Engineer: What surface does this nanobody cover on the ANTAR domain-containing protein from an unclassified Nocardioides?

The target sequence is MTTQQRSTTVAPGGSAAVLADLAHAQQRIAQLTEALDTRGVIGRAQGIIMERYEVDEGQALEVLKRVSSQSDIPLRDIAAHLVETRRLPK

The starting nanobody is QVQLQESGGGLVQPGGSLRLSCAASGSTISGNPVGWYRQAPGKQREPVAISFSDDFTGYAEPVKGRFTISRDNAQNKVYLQMNSLKPEDTAVYYCWLDENYSFEDSWGQGTQVTVSS

Predicted starting complex, target first:
Amino acid sequence: MTTQQRSTTVAPGGSAAVLADLAHAQQRIAQLTEALDTRGVIGRAQGIIMERYEVDEGQALEVLKRVSSQSDIPLRDIAAHLVETRRLPK
Amino acid sequence: QVQLQESGGGLVQPGGSLRLSCAASGSTISGNPVGWYRQAPGKQREPVAISFSDDFTGYAEPVKGRFTISRDNAQNKVYLQMNSLKPEDTAVYYCWLDENYSFEDSWGQGTQVTVSS
């Protein structure tokens, strides 16, 4: 007789150390996912700028950074606005 | 209403030089992308040189090292120094302004540059 019932009290996720490790891993996954999303939206905004002004990827990023600095709006938010509206904030 | 007026075009021999000027009114060039596009007969208008700020410029590949854009924010003018001119540089040259990075272009009426023997 193979019983999962006898292993339920020793399930790998039941120890405090294993649960703490899982929580830390989940938090790192969330942080990495947010960082990837930010990079993605900035990359899409760079593409719009590259096409608009016929500049390279580095120059497009420079444009976005200058608009961000001049408007005092975070770079991610400038990029998101451009991707959504095809305009930079005034 | 933004108004852009080009000057300095003309006929020049290959290897020669011209300096284009553009006077802007109705808006400031300070803090705005400003520059030069050109259109040869039967071709699409293309960027030549864009000044995004005093220390941030971009050049189209065919003109790098030969053309120099500059701006005078106090006089509200932009210039294009064109050296080592070639027949393929023959085009109407347009002053251009993108007020507040709005993606709504303002254009001058253009000035003809002809490079011919």
């Amino acid at each position: 007789m193979t019983t999962q019932q006898r292993s339920t009290t020793v399930a790998p996720g039941g120890s405090a150390a294993v649960l703490a490790d899982l929580a830390h891993a989940q938090q790192r996954i969330a942080q990495l996912t947010e960082a990837l999303d930010t990079r993605g939206v900035i990359g899409r905004a760079q593409g719009i700028i590259m096409e608009r002004y016929e500049v390279d990827e580095g120059q497009a990023l420079e444009v976005l950074k200058r608009v961000s600095s001049q408007s005092d709006i975070p770079l991610r938010d400038i990029a998101a606005h451009l991707v959504e509206t095809r305009r930079l904030p005034k | 209403q933004v108004q852009l007026q080009e000057s300095g075009g003309g006929l020049v021999q290959p290897g020669g030089s011209l300096r284009l000027s553009c006077a802007a009114s109705g808006s400031t060039i300070s803090g705005n992308p400003v520059g030069w596009y050109r259109q040869a007969p039967g071709k699409q208008r293309e960027p030549v040189a864009i000044s995004f700020s005093d220390d941030f410029t971009g050049y189209a590949e065919p003109v790098k090292g030969r053309f120099t854009i500059s701006r005078d924010n106090a006089q509200n003018k932009v210039y294009l120094q064109m050296n080592s001119l070639k027949p393929e540089d023959t085009a109407v040259y347009y002053c251009w302004l993108d007020e507040n990075y709005s993606f709504e272009d303002s254009w001058g009426q253009g000035t003809q540059v002809t490079v011919s023997s």

Analyst: It covers a largely helical patch, where the target's Tyr53 and nearby hydrophobic residues are bordered by Arg52, Arg66 and Arg87. Most contacts come from the binder's CDR2 and CDR3 loops. Numbering runs sequentially along each chain, without an antibody scheme. Every verdict on binding, like every structure here, comes from computation rather than measurement.

Engineer: The starting nanobody is our baseline. Tell me whether phenylalanine in place of Asp55, with serine in place of Asp98, affects binding.

Analyst: It seems to: predicted binding weakens greatly. In the baseline, CDR2's Asp55 forms a salt bridge with target Arg66, while CDR3's Asp98 pairs with target Arg52 and hydrogen-bonds to target Tyr53. Losing both negative charges may be costly, but the variant cannot be placed reliably, so its contacts are unknown.

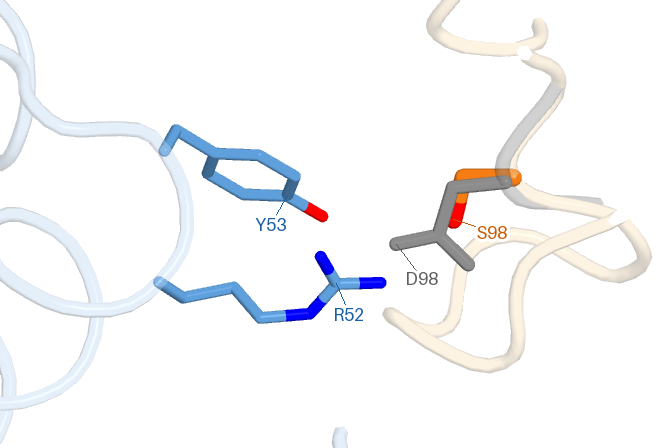
Serine (orange) in place of Asp98 (gray), overlaid on the baseline pose, with target Arg52 and Tyr53 in blue. In every panel, a dashed line is a polar contact in that particular model; a bond that most other predictions lack is treated as absent in the text.

Engineer: True or false: tryptophan in place of Phe56, with leucine in place of Phe103, changes binding very little.

Analyst: False; modelled binding deteriorates sharply. Phe56 in CDR2 lies against target Gln59, Glu62, Val63 and Arg66. Phe103 in CDR3 nestles among target Ile48, Ile49, Arg52, Tyr53 and Leu82. Both replacements are hydrophobic, so shape may be the trouble, though no dependable structure confirms it.

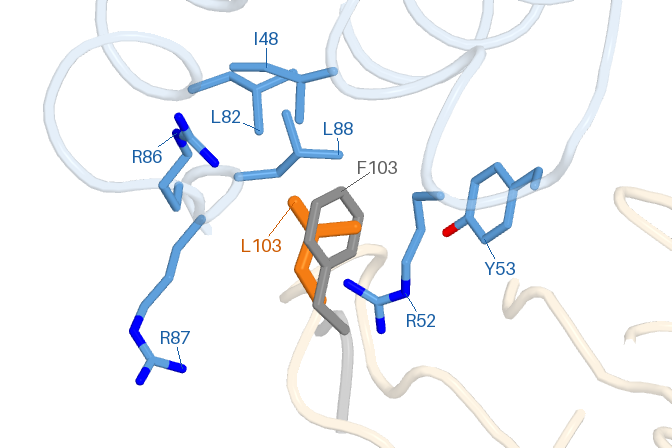
Leucine in place of Phe103, with target Ile48, Arg52, Tyr53 and Leu82.

Engineer: Does tryptophan in place of Asp98, with tyrosine in place of Glu104, weaken or strengthen binding?

Analyst: It greatly weakens predicted binding. These CDR3 acids pair with target Arg52 and Arg87, respectively. Where the new rings would sit is unclear, but both add bulk and remove charge, which probably suits this basic edge poorly.

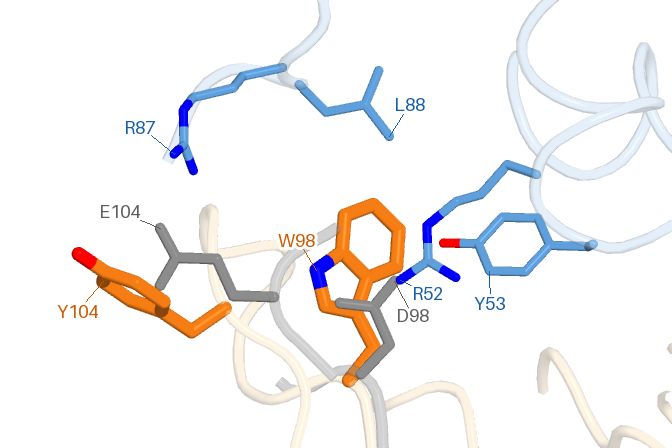
Tryptophan in place of Asp98 and tyrosine in place of Glu104, overlaid on the baseline pose, with target Arg52, Tyr53 and Arg87.

Engineer: Tell me whether tryptophan in place of Phe56 affects binding by itself.

Analyst: It seems to: computed binding weakens, though less than when paired with leucine in place of Phe103. The larger ring may fit poorly where phenylalanine meets the target helix around Val63. That is an inference, since the new arrangement is uncertain.

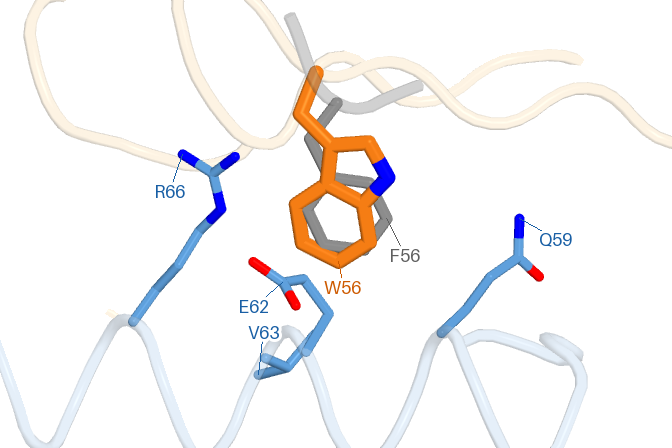
Tryptophan in place of Phe56, with target Gln59, Glu62, Val63 and Arg66.

Engineer: True or false: tryptophan in place of Phe56, with tyrosine in place of Phe103, makes little difference.

Analyst: False; predicted binding falls steeply, and no trustworthy pose emerges. The drop exceeds that for tryptophan alone, suggesting that tyrosine adds a penalty, perhaps by bringing a hydroxyl near target Ile49 and Leu82.

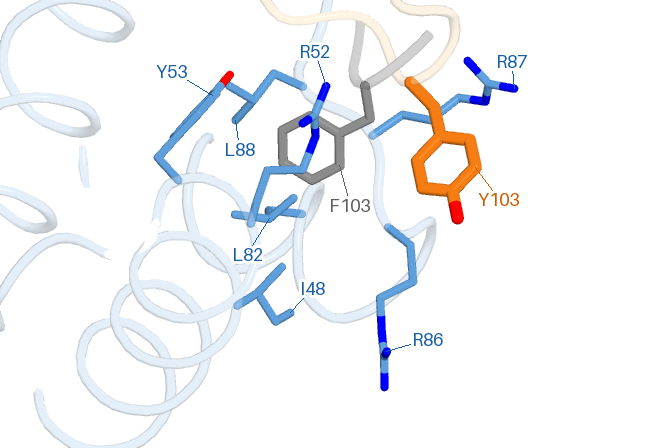
Tyrosine in place of Phe103, overlaid on the baseline pose, with target Ile48, Arg52, Tyr53 and Leu82.

Engineer: Does phenylalanine in place of Pro33, with arginine in place of Asp105, weaken or strengthen binding?

Analyst: It weakens it, by prediction. Pro33 in CDR1 only grazes target Tyr53, and Asp105 in CDR3 forms a salt bridge with target Arg52. Reversing that charge could cause repulsion, and replacing proline could reshape CDR1. The variant's geometry is unresolved, and either mutation could be responsible.

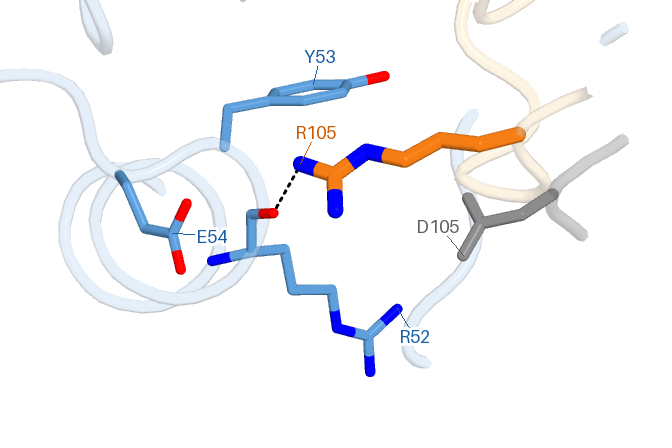
Arginine in place of Asp105, with target Arg52, Tyr53 and Glu54.

Engineer: Tell me whether methionine in place of Phe52, with phenylalanine in place of Glu104, affects binding.

Analyst: It seems to: modelled binding weakens. CDR2's Phe52 rests on target Tyr53, Val55 and Val63, which a flexible methionine may cover less well. The second mutation removes the charge that pairs with target Arg87. Neither new side chain can be located with confidence.

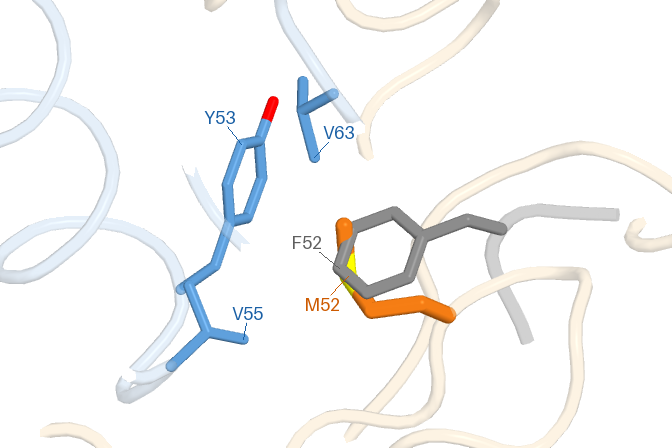
Methionine in place of Phe52, with target Tyr53, Val55 and Val63.

Engineer: True or false: tyrosine in place of Phe103, alone, changes binding very little.

Analyst: False; predicted binding deteriorates. The only addition is a hydroxyl, which lengthens the side chain and may be hard to accommodate near target Ile48, Ile49 and Leu82. Without a reliable pose, that remains tentative.

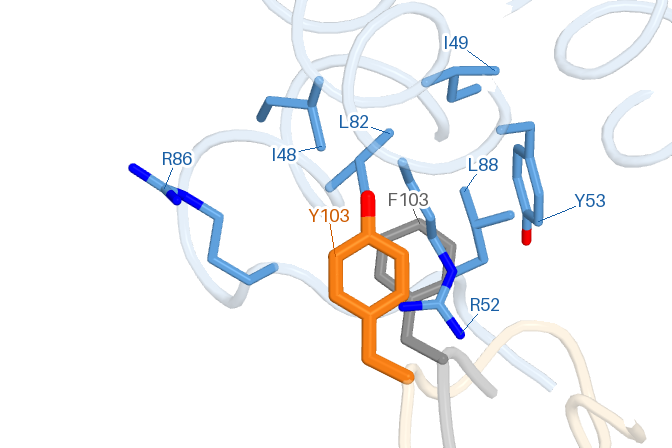
Tyrosine in place of Phe103, with target Ile48, Ile49, Arg52, Tyr53 and Leu82.

Engineer: Does glycine in place of Phe56, with arginine in place of Tyr101, weaken or strengthen binding?

Analyst: It weakens computed binding severely. CDR3's Tyr101 lies across target Tyr53, Val63, Val67 and Leu88, an unpromising setting for a charge. Glycine, meanwhile, leaves no side chain to meet the target helix. Both could hurt, though the resulting contacts are unknown.

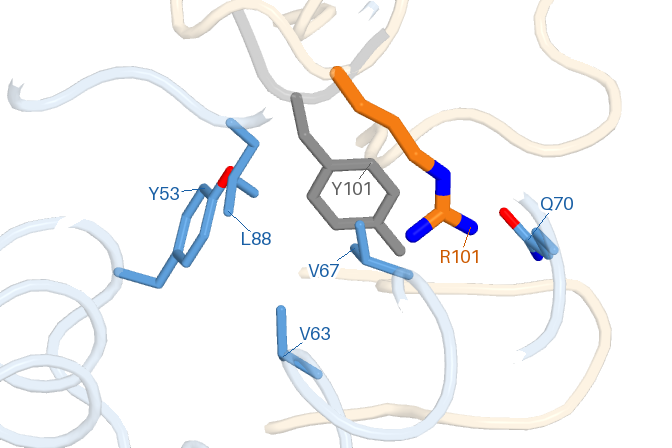
Arginine in place of Tyr101, overlaid on the baseline pose, with target Tyr53, Val63, Val67 and Leu88.

Engineer: Tell me whether tryptophan in place of Ile50, with phenylalanine in place of Asp98, affects binding.

Analyst: It seems to: predicted binding is far weaker. CDR2's Ile50 and CDR3's Asp98 both touch target Tyr53. Two large rings might crowd it, and phenylalanine cannot replace aspartate's hydrogen bond. The modelled complex is too uncertain to say more.

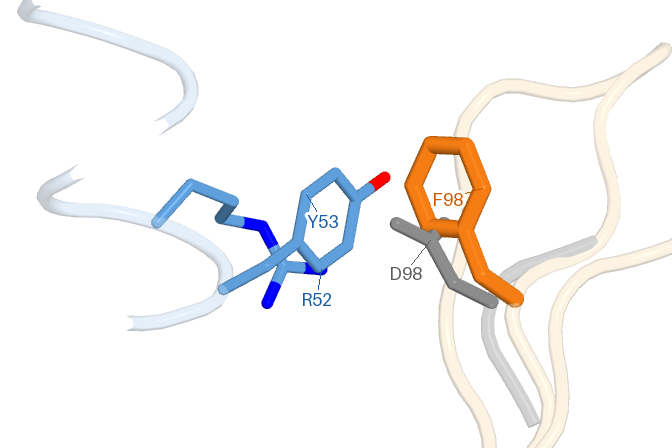
Phenylalanine in place of Asp98, overlaid on the baseline pose, with target Arg52 and Tyr53.

Engineer: True or false: valine in place of Ile50, with methionine in place of Phe56, changes little.

Analyst: False; binding is expected to deteriorate. Valine shortens the side chain reaching target Tyr53, and methionine puts a flexible chain where a ring meets target Val63. Looser packing is plausible, but no settled pose supports it.

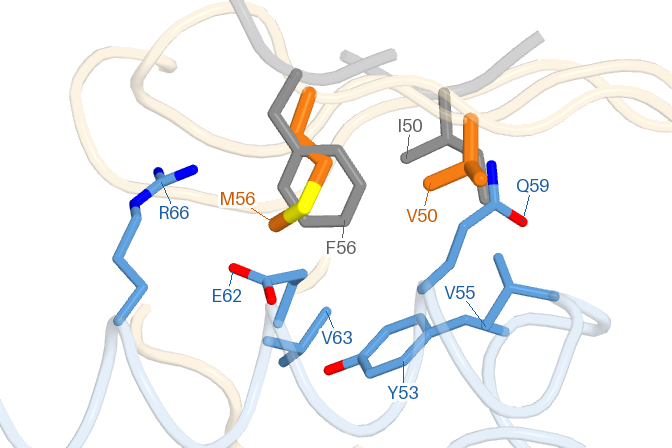
Valine in place of Ile50 and methionine in place of Phe56, with target Tyr53, Val55, Glu62 and Val63.

Engineer: Does valine in place of Ser102, with leucine in place of Phe103, weaken or strengthen binding?

Analyst: It weakens predicted binding, so the starting nanobody remains the baseline. Ser102 only brushes target Arg87. A branched valine might alter CDR3's shape, or leucine might fit poorly near target Leu82. With their placement uncertain, this round cannot separate the two.

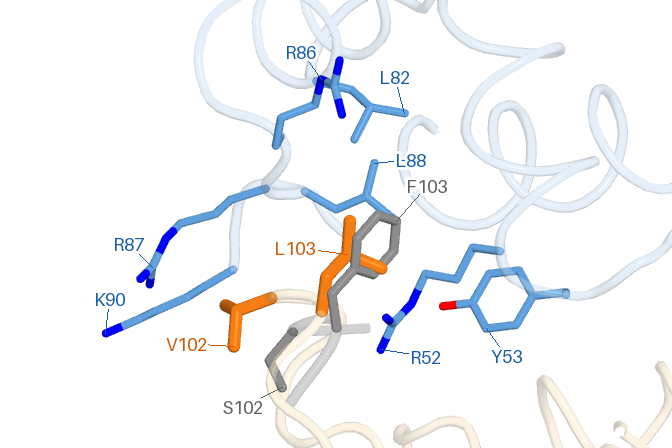
Valine in place of Ser102 and leucine in place of Phe103, with target Arg52, Leu82, Arg87 and Leu88.

Engineer: Tell me whether aspartate in place of Ser53, with leucine in place of Phe56, affects binding.

Analyst: It seems to: predicted binding improves, and both CDR2 mutations enter the baseline. Where serine offers target Arg66 a hydrogen bond, aspartate lies against it and forms a salt bridge. Leucine keeps contact with target Glu62 and Val63 but gives up Gln59 and Arg66. Elsewhere, binder Pro33 settles against target Tyr53, and binder Glu104 loses its salt bridge to target Arg87. The new charge pair may explain the gain, but neither mutation is tested alone.

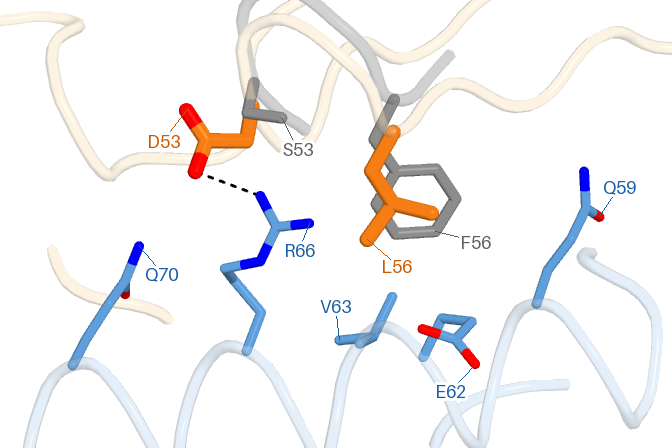
Aspartate in place of Ser53 and leucine in place of Phe56, with target Glu62, Val63, Arg66 and Gln70.

Engineer: True or false: against this baseline, serine in place of Thr57, with glutamine in place of Asp98, changes binding very little.

Analyst: False; modelled binding deteriorates, so neither is kept. Serine preserves CDR2's backbone hydrogen bond to target Gln59. Glutamine touches target Tyr53 and keeps that hydrogen bond, but loses the salt bridge to target Arg52. Binder Glu104 regains its pairing with target Arg87, while binder Phe103 leaves target Ile48. Glutamine's neutrality or extra length may be the cost, though serine could contribute.

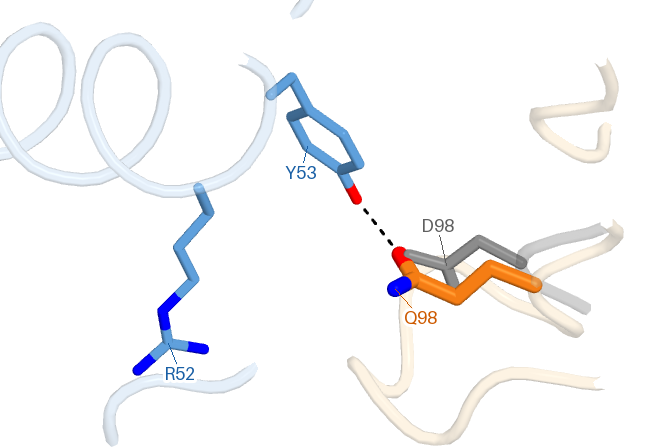
Glutamine in place of Asp98, with target Arg52 and Tyr53.

Engineer: Does valine in place of Thr57 weaken or strengthen binding?

Analyst: Neither; predicted binding is about steady, and the baseline keeps threonine. Both residues hydrogen-bond to target Gln59 through the backbone, which probably explains why exchanging a hydroxyl for a methyl matters little.

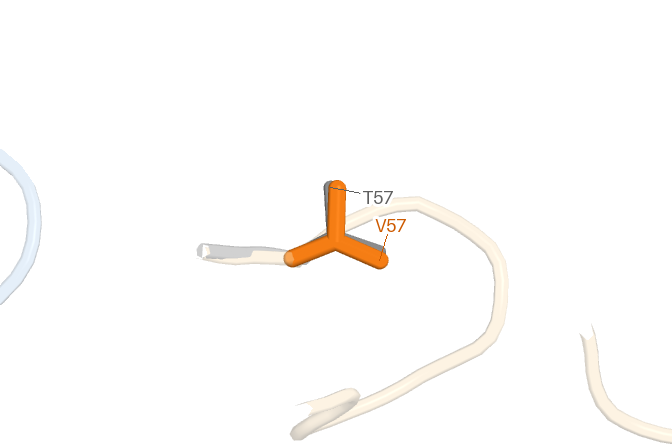
Valine in place of Thr57, with no target residue close enough to be drawn.

Engineer: Tell me whether asparagine in place of Phe103 affects binding.

Analyst: It seems to: computed binding improves, and the mutation is kept. Asparagine still touches target Arg52 but gives up the ring's contacts with target Ile48, Tyr53 and Leu82. Binder Asn100 gains a backbone-to-backbone hydrogen bond with target Leu88, and binder Tyr101 gains contact with target Ile49 and a backbone hydrogen bond to target Arg52. Binder Asp98 and Asp105 both lose their salt bridges to that arginine.

A small polar residue may let CDR3 settle differently, in a way that bulky tyrosine does not. Leucine is similar in size but nonpolar, and appears only in paired mutations, so that comparison is less clear.

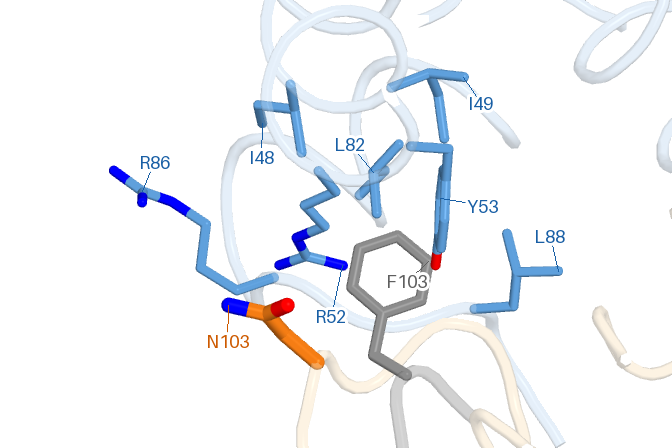
Asparagine in place of Phe103, with target Ile49, Arg52, Tyr53 and Leu88.

Engineer: Which design is best overall?

Analyst: The one with aspartate in place of Ser53, leucine in place of Phe56 and asparagine in place of Phe103. Its predicted binding is far better than the starting nanobody's, with moderate confidence in the modelled interface.

Its sequence is QVQLQESGGGLVQPGGSLRLSCAASGSTISGNPVGWYRQAPGKQREPVAISFDDDLTGYAEPVKGRFTISRDNAQNKVYLQMNSLKPEDTAVYYCWLDENYSNEDSWGQGTQVTVSS

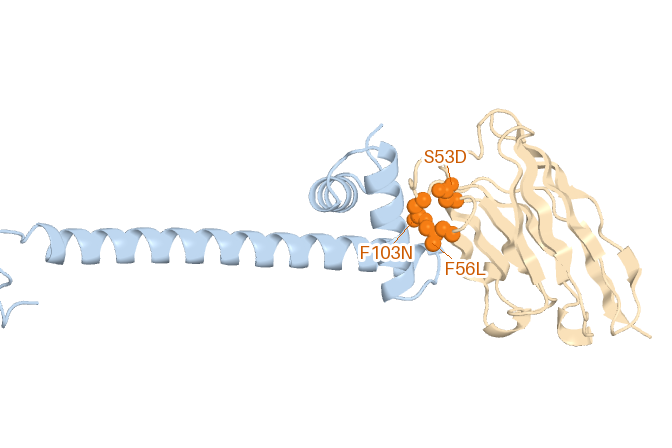
The final complex, with the target pale blue, the binder pale orange and the side chains that differ from the start as orange spheres.

Engineer: What does this target want from a binder?

Analyst: The predictions favor a hydrophobic center with acidic partners at its edges. Binder Pro33, Ile50, Phe52, Trp96 and Tyr101 surround target Tyr53, and the rings of Phe52 and Tyr101 extend onto neighboring target valines. Binder Asp53 and Asp55 pair with target Arg66, and in the final model binder Glu104 again pairs with target Arg87. Aspartate is also favored at binder position 98, where it hydrogen-bonds to target Tyr53. Every round replacing it fares worse, although each includes a second mutation.

At binder position 56, the predictions favor leucine, at least alongside Asp53. At 103 they favor small, polar asparagine, accompanied by backbone hydrogen bonds between CDR3 and the target. They argue against tryptophan at 56 and tyrosine at 103. More tentatively, from paired mutations, they argue against removing acids that face the target's arginines, crowding its Tyr53 with large rings, or putting a positive charge on its hydrophobic center.